Scientist: The target is a SnoaL-like domain-containing protein from a Gammaproteobacteria bacterium: MEIEKTKEIIRGFFKAVNEGDAQKVLEVYYHPDIRYWIPGNSKVSGFHNLESLGSVGFELLKAFPGGLQITIEDILVEGSLASVTATGKAKFSDGTDYDNEYHYFLRFQGEKIIEAREYMDTQKSLRMVEHANKVKK

The starting binder is a nanobody, numbered sequentially along its chain: QVKLQESGGGLVQPGGSLRLSCASSVPILSMSSIGWYRQAPGKQRELVAGILRGGRLKYADSVKGRFTISRDDAKNTVFLQMNSLTTEDTAVYYCNAAFAFSLIAGSYWGQGTQVTVSS

Here is the predicted structure of the unmutated complex.
Amino acid sequence: MEIEKTKEIIRGFFKAVNEGDAQKVLEVYYHPDIRYWIPGNSKVSGFHNLESLGSVGFELLKAFPGGLQITIEDILVEGSLASVTATGKAKFSDGTDYDNEYHYFLRFQGEKIIEAREYMDTQKSLRMVEHANKVKK
Amino acid sequence: QVKLQESGGGLVQPGGSLRLSCASSVPILSMSSIGWYRQAPGKQRELVAGILRGGRLKYADSVKGRFTISRDDAKNTVFLQMNSLTTEDTAVYYCNAAFAFSLIAGSYWGQGTQVTVSS
């Protein structure tokens, strides 16, 4: 797949993510056999399929009703692989701000993402989880 | 986990109207999107109408001006008002609720309700 076509797909993917168009993410951009990796040693760390990933996302959305807004910084593409640097911003249900720096490693099969790995500042991530537990009630 | 239950389908003549309902077992406000898809025989499932984060509405081009999506947050119910129906609207209509945080996404589907437009 051409580099500029891959970048176009990635920008469309993040647009769908930012709009909360989750079904489009699942049907257009994700391969049904996608493996999604969450770093660290937490309860949700490791590889997920679509079913287990959905459970993680559902719990996170309770603390962040507006979701996470992702701003792409740079996209690098080599063959079926992509590296995306980004920042993310969200608000807790109590109005408190969360922001982090993100890196996403993406593997394509055709025009669909078959593997994704997310990386972030895990100290900010930990404080986010601790605050989310306080506001969920 | 999330259960979706459609109702309101049936047989209708061309030019007629139907109103579909979808009841959710959880608040629809807690979803990133909620809406309606349809699948006609021999075709792939397609988006009909949706409500996205922030209340933004999304319609397939083929239904704009004829169909209206709406919701009642207190009753956890989403509706699809279908007017000026044609035989090309014949399909099983599915309620879909989807959620995302960042790249982490999932969705739930109802069982579907048949809409048949026949003269």

Colleague: All structures and outcomes here are computed, not measured in an assay.

Scientist: Are S to R at position 32 and S to K at position 33, in CDR1, likely to strengthen binding?

Colleague: No, they are predicted to weaken it greatly. Binder S32 rests against target G20, whereas R32 only grazes it and K33 finds no steady partner. The framework also loses contacts with target Q23 and E27. Two long, charged side chains may fit poorly here.

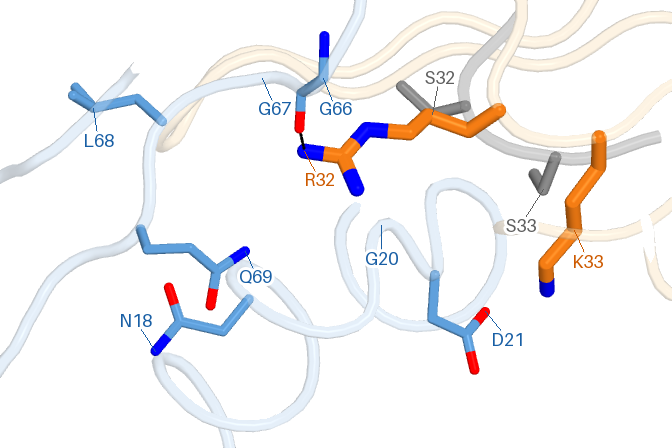
S to R at position 32 and S to K at position 33 near target G20 and G67, with old side chains gray, new ones orange and target residues blue. The close-ups each come from a single predicted structure, whose polar contacts are dashed; the text follows the consensus of the predictions, so the two can differ.

Scientist: Is F to Y at position 99 with L to Y at position 103, in CDR3, a downgrade?

Colleague: Yes, a large predicted downgrade. Binder Y99 keeps its packing and adds a hydrogen bond, but Y103 loses leucine's contacts with target F13, F14, Y30 and Y104. That aromatic pocket may not accommodate a larger, more polar side chain.

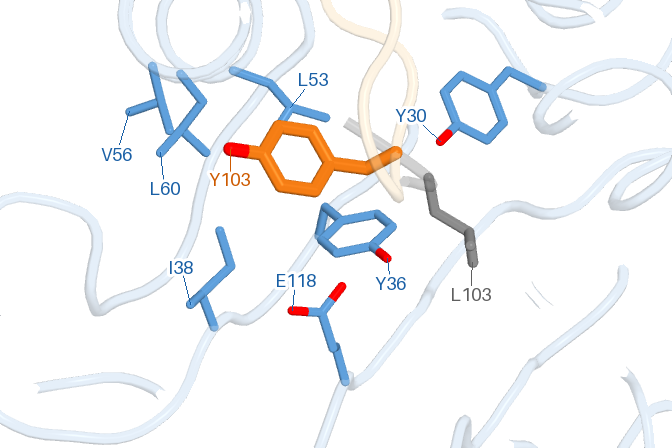
L to Y at position 103 near target Y30, Y36 and L53.

Scientist: Does the variant with F to L at position 99 and A to V at position 105 bind more poorly than the working design?

Colleague: No, predicted binding is comparable, so neither is kept. Binder V105 reaches beyond target L26 to A22, V25 and Y30, while binder L99 loses target G54. Gains and losses may cancel.

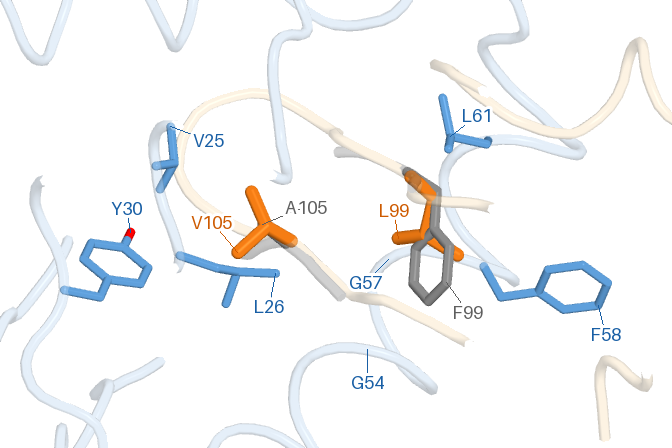
F to L at position 99 and A to V at position 105 near target L26 and F58.

Scientist: Are N to D at position 96 and A to Y at position 100, both in CDR3, likely to strengthen binding?

Colleague: No, predicted binding is much weaker, and the binder cannot be placed reliably. Binder N96 originally hydrogen-bonds to target Q23, while binder A100 lightly touches target A22 and L61. Either the new charge or the bulky ring could be responsible.

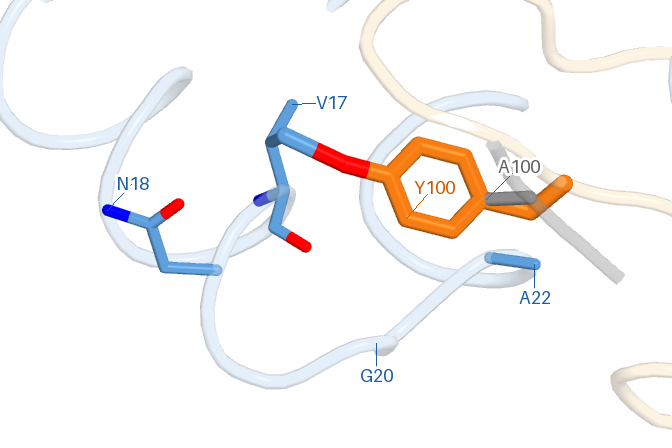
A to Y at position 100 near target V17, G20 and A22.

Scientist: Should S to I at position 30 with S to T at position 32, in CDR1, count as a downgrade?

Colleague: No, it is a lateral move in the predictions, and the starting design stays. Binder I30 gains packing against target F58, where serine only brushes target L61. Binder T32 keeps serine's contact with target G20, adds a hydrogen bond to its backbone and reaches target L61. Losing the salt bridge from binder R45 to target E27 may offset these gains.

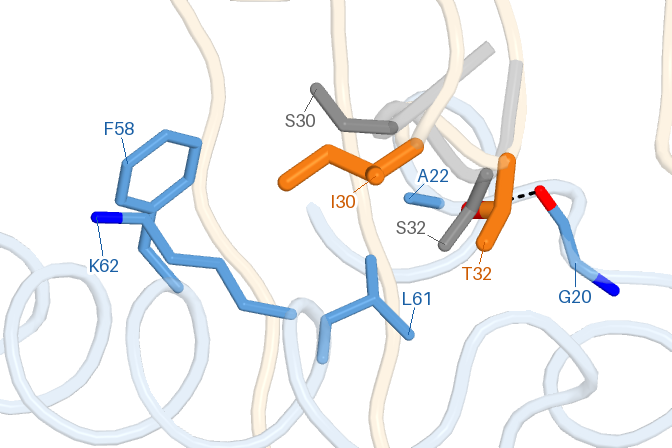
S to I at position 30 and S to T at position 32 near target G20, F58 and L61.

Scientist: Does the variant with L to M at position 52, in CDR2, and A to V at position 105 bind more poorly?

Colleague: No, predicted binding is similar, and the starting design stays. Binder V105 again broadens its hydrophobic contacts, but M52 gives up leucine's packing against target D21.

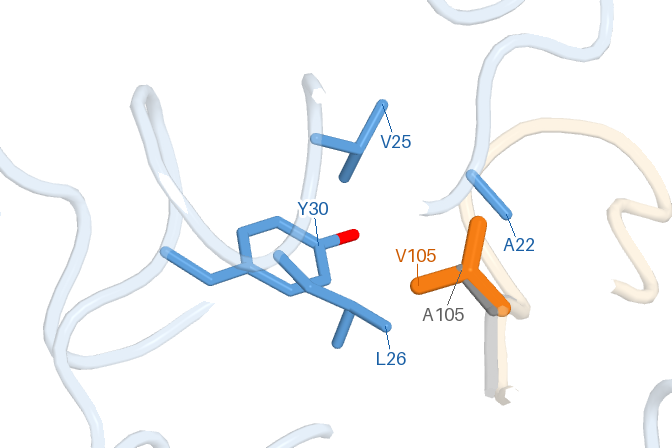
A to V at position 105 near target A22, V25, L26 and Y30.

Scientist: Are F to K at position 99 and G to R at position 106 likely to strengthen binding?

Colleague: Yes, that is the prediction, and this becomes the working design. Binder K99 still lies against target F58 and L61, while binder R106 packs against target G54 and F58, where glycine offers little. Long charged side chains can supply packing through their carbon stems, though neither mutation is isolated here.

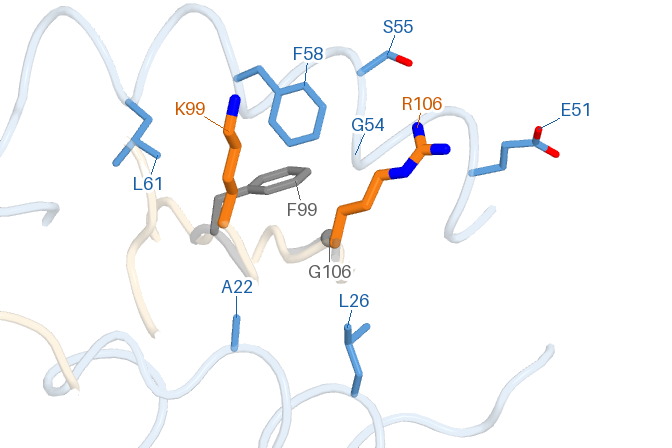
F to K at position 99 and G to R at position 106 near target G54, F58 and L61.

Scientist: Is F to L at position 101 with Y to F at position 108 a downgrade?

Colleague: Yes, a predicted downgrade. Binder F101 covers target L60, F64 and L68, but leucine retains only L60. Binder position 108 has no steady contact either way, so the lost ring at 101 is a plausible cause.

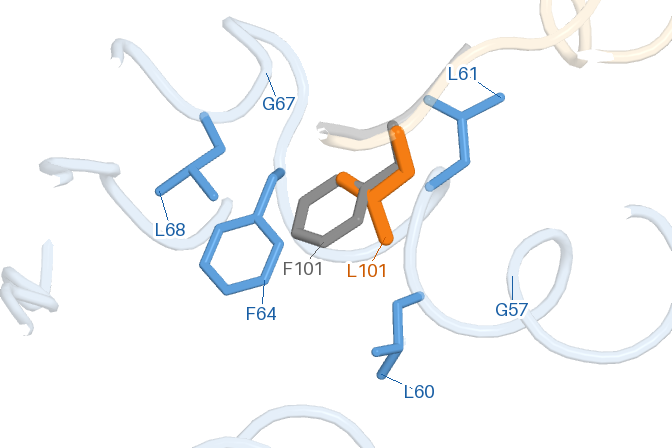
F to L at position 101 near target L60, F64 and L68.

Scientist: Does the variant with N to L at position 96 and L to E at position 103 bind more poorly?

Colleague: Yes, far more poorly in the prediction, with no reliable placement. Leucine cannot form binder N96's side-chain hydrogen bond to target Q23, and glutamate would bring charge into the pocket around target F13 and F14. Either could be costly.

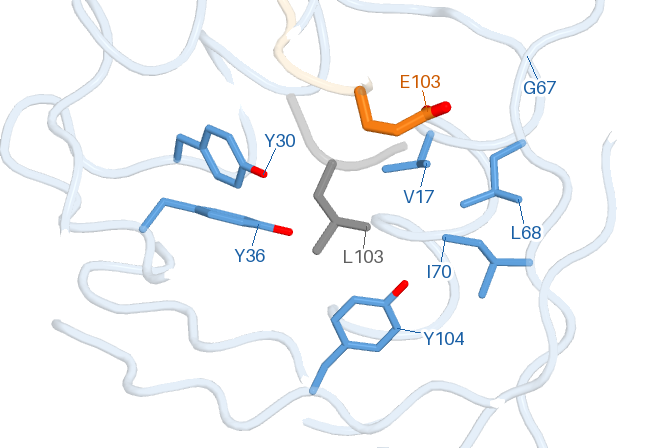
L to E at position 103, laid onto the earlier pose, near target V17, Y36 and Y104.

Scientist: Are L to M at position 52 and K to W at position 58, both in CDR2, likely to strengthen binding?

Colleague: No, predicted binding falls sharply and the binder sits differently. Both positions lose target D21. Since binder M52 is tolerated in an earlier variant, suspicion falls on replacing binder K58 and its salt bridge.

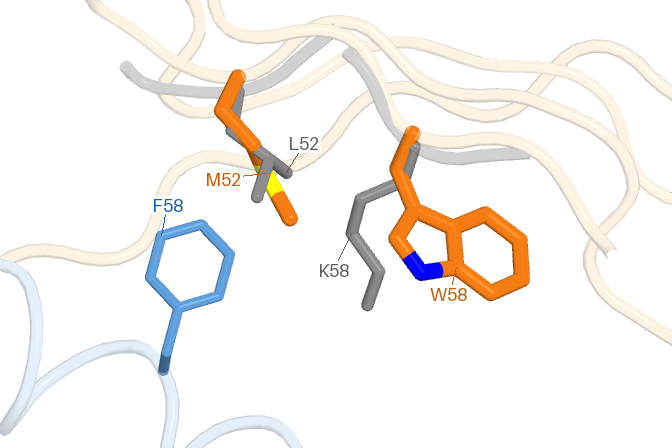
L to M at position 52 and K to W at position 58, with the old binder laid onto the new pose and target F58 drawn.

Scientist: Is A to L at position 100 with A to P at position 105 a downgrade?

Colleague: No, a predicted upgrade, and both join the working design. Binder L100 adds target V17 and G20, while binder P105 adds target V25 and Y30. Valine at 105 reaches that same patch in variants with no net gain, so the benefit may come from L100, from proline stiffening the loop, or both.

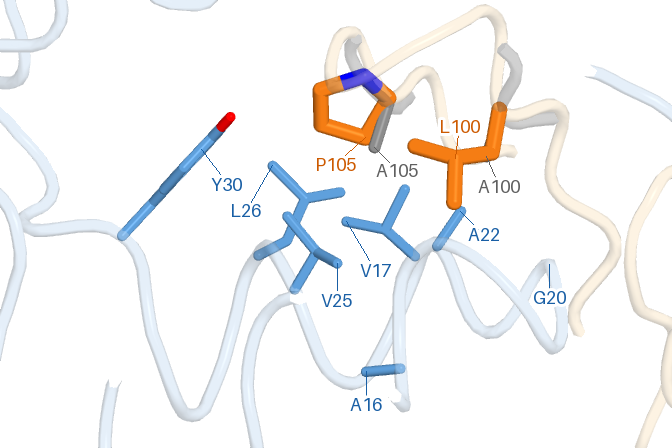
A to L at position 100 and A to P at position 105 near target V17, A22 and Y30.

Scientist: Does the variant with I to Q at position 104 and P to I at position 105 bind more poorly?

Colleague: Yes, predicted binding is far weaker. Binder I105 keeps proline's partners, but Q104 loses target V56 and F58. New hydrogen bonds from binder S102 do not compensate, suggesting that hydrophobic packing or loop shape matters more.

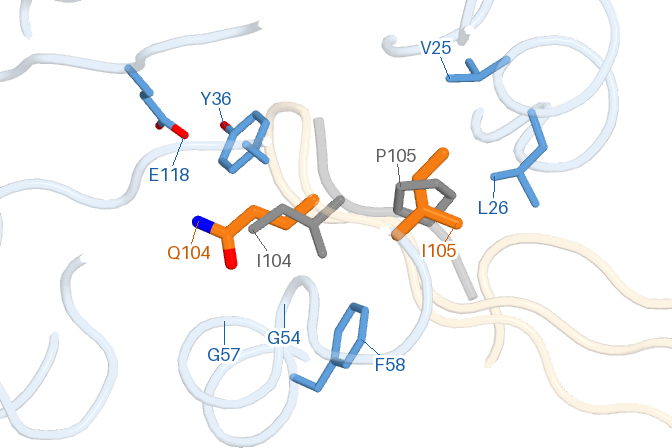
I to Q at position 104 and P to I at position 105 near target L26, Y36 and F58.

Scientist: Are S to I at position 33 and L to M at position 52 likely to strengthen binding?

Colleague: No, they are predicted to weaken it greatly. Binder I33 only brushes the target, binder M52 and R53 lose contacts with target E19, and binder S32 loses target G20. Added bulk may displace these neighbours.

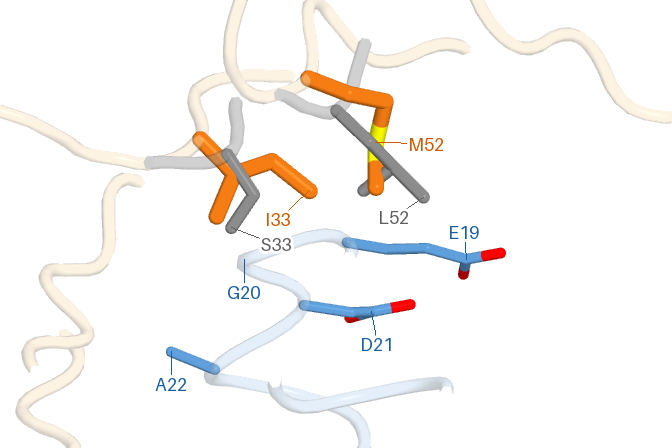
S to I at position 33 and L to M at position 52 near target E19, G20 and D21.

Scientist: Is S to E at position 33 with R to K at position 106 a downgrade?

Colleague: Yes, a predicted downgrade. Binder E33 gains hydrogen bonds to the target's backbone but approaches target D21, which may repel it. Binder K106 loses arginine's hydrogen bond to target G54 and its packing against target F58.

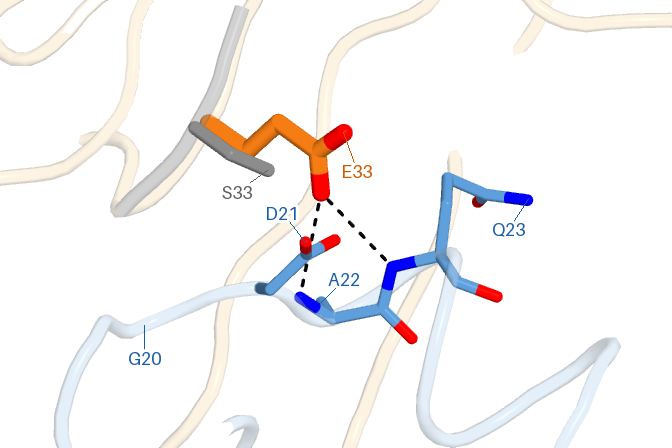
S to E at position 33 near target D21, A22 and Q23.

Scientist: Does the variant with F to L at position 101 and S to G at position 102 bind more poorly?

Colleague: No, predicted binding is comparable, and neither is kept. This time binder L101 keeps target L61 and trades L60 and F64 for G57 and F58, which may explain why it is tolerated. Binder position 102 makes little contact either way.

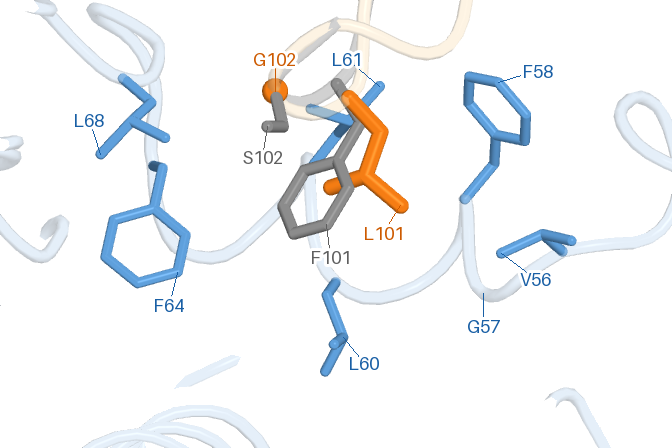
F to L at position 101 and S to G at position 102 near target F58, L61 and F64.

Scientist: Are S to I at position 32 and R to Y at position 56 likely to strengthen binding?

Colleague: No, predicted binding drops steeply. Binder I32 still touches target G20, but binder Y56 loses arginine's packing and salt bridge with target E19. That loss is a plausible cause, though bulk at 32 may contribute.

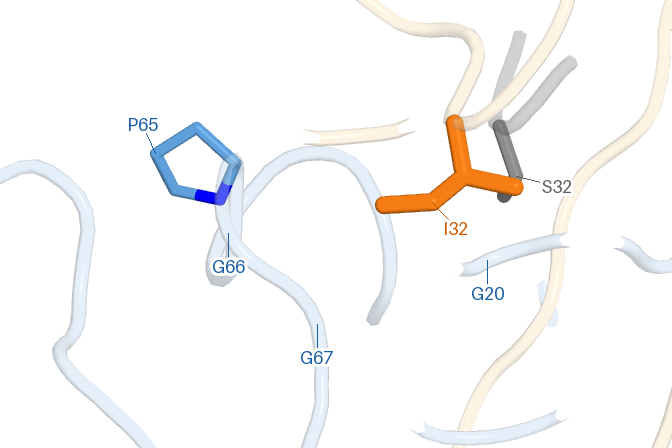
S to I at position 32 near target G20 and G66.

Scientist: Which design is best overall?

Colleague: The one carrying K99, L100, P105 and R106, confidently placed and predicted to bind far better than the start: QVKLQESGGGLVQPGGSLRLSCASSVPILSMSSIGWYRQAPGKQRELVAGILRGGRLKYADSVKGRFTISRDDAKNTVFLQMNSLTTEDTAVYYCNAAKLFSLIPRSYWGQGTQVTVSS

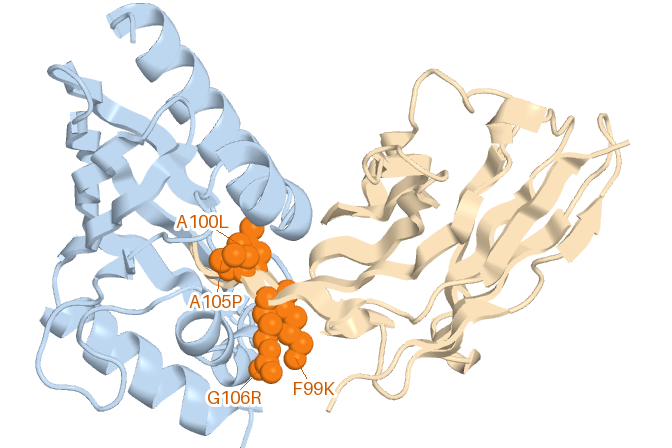
The final complex, with the target pale blue, the binder pale orange and the changed side chains as orange spheres.

Scientist: What does this target want from a binder?

Colleague: The predictions favor a hydrophobic stretch of CDR3: binder L103 in the pocket of target F13, F14, Y36 and Y104, binder I104 against target L53 and V56, and binder L100 and P105 around target A22. Binder F101 covers target L60 and F64, though leucine is sometimes tolerated. On the flanks, binder K99 and R106 lay long side chains against target F58.

They also favor positive charges at binder R56 and K58 for target E19 and D21, with binder R53 hydrogen-bonding to the target's backbone. Because the mutations come in pairs, the warnings are inferences: keep binder positions 32 and 33 small, avoid polar or charged replacements at 103 and 104, leave N96 in place, and do not trade the CDR2 salt bridges for aromatic rings.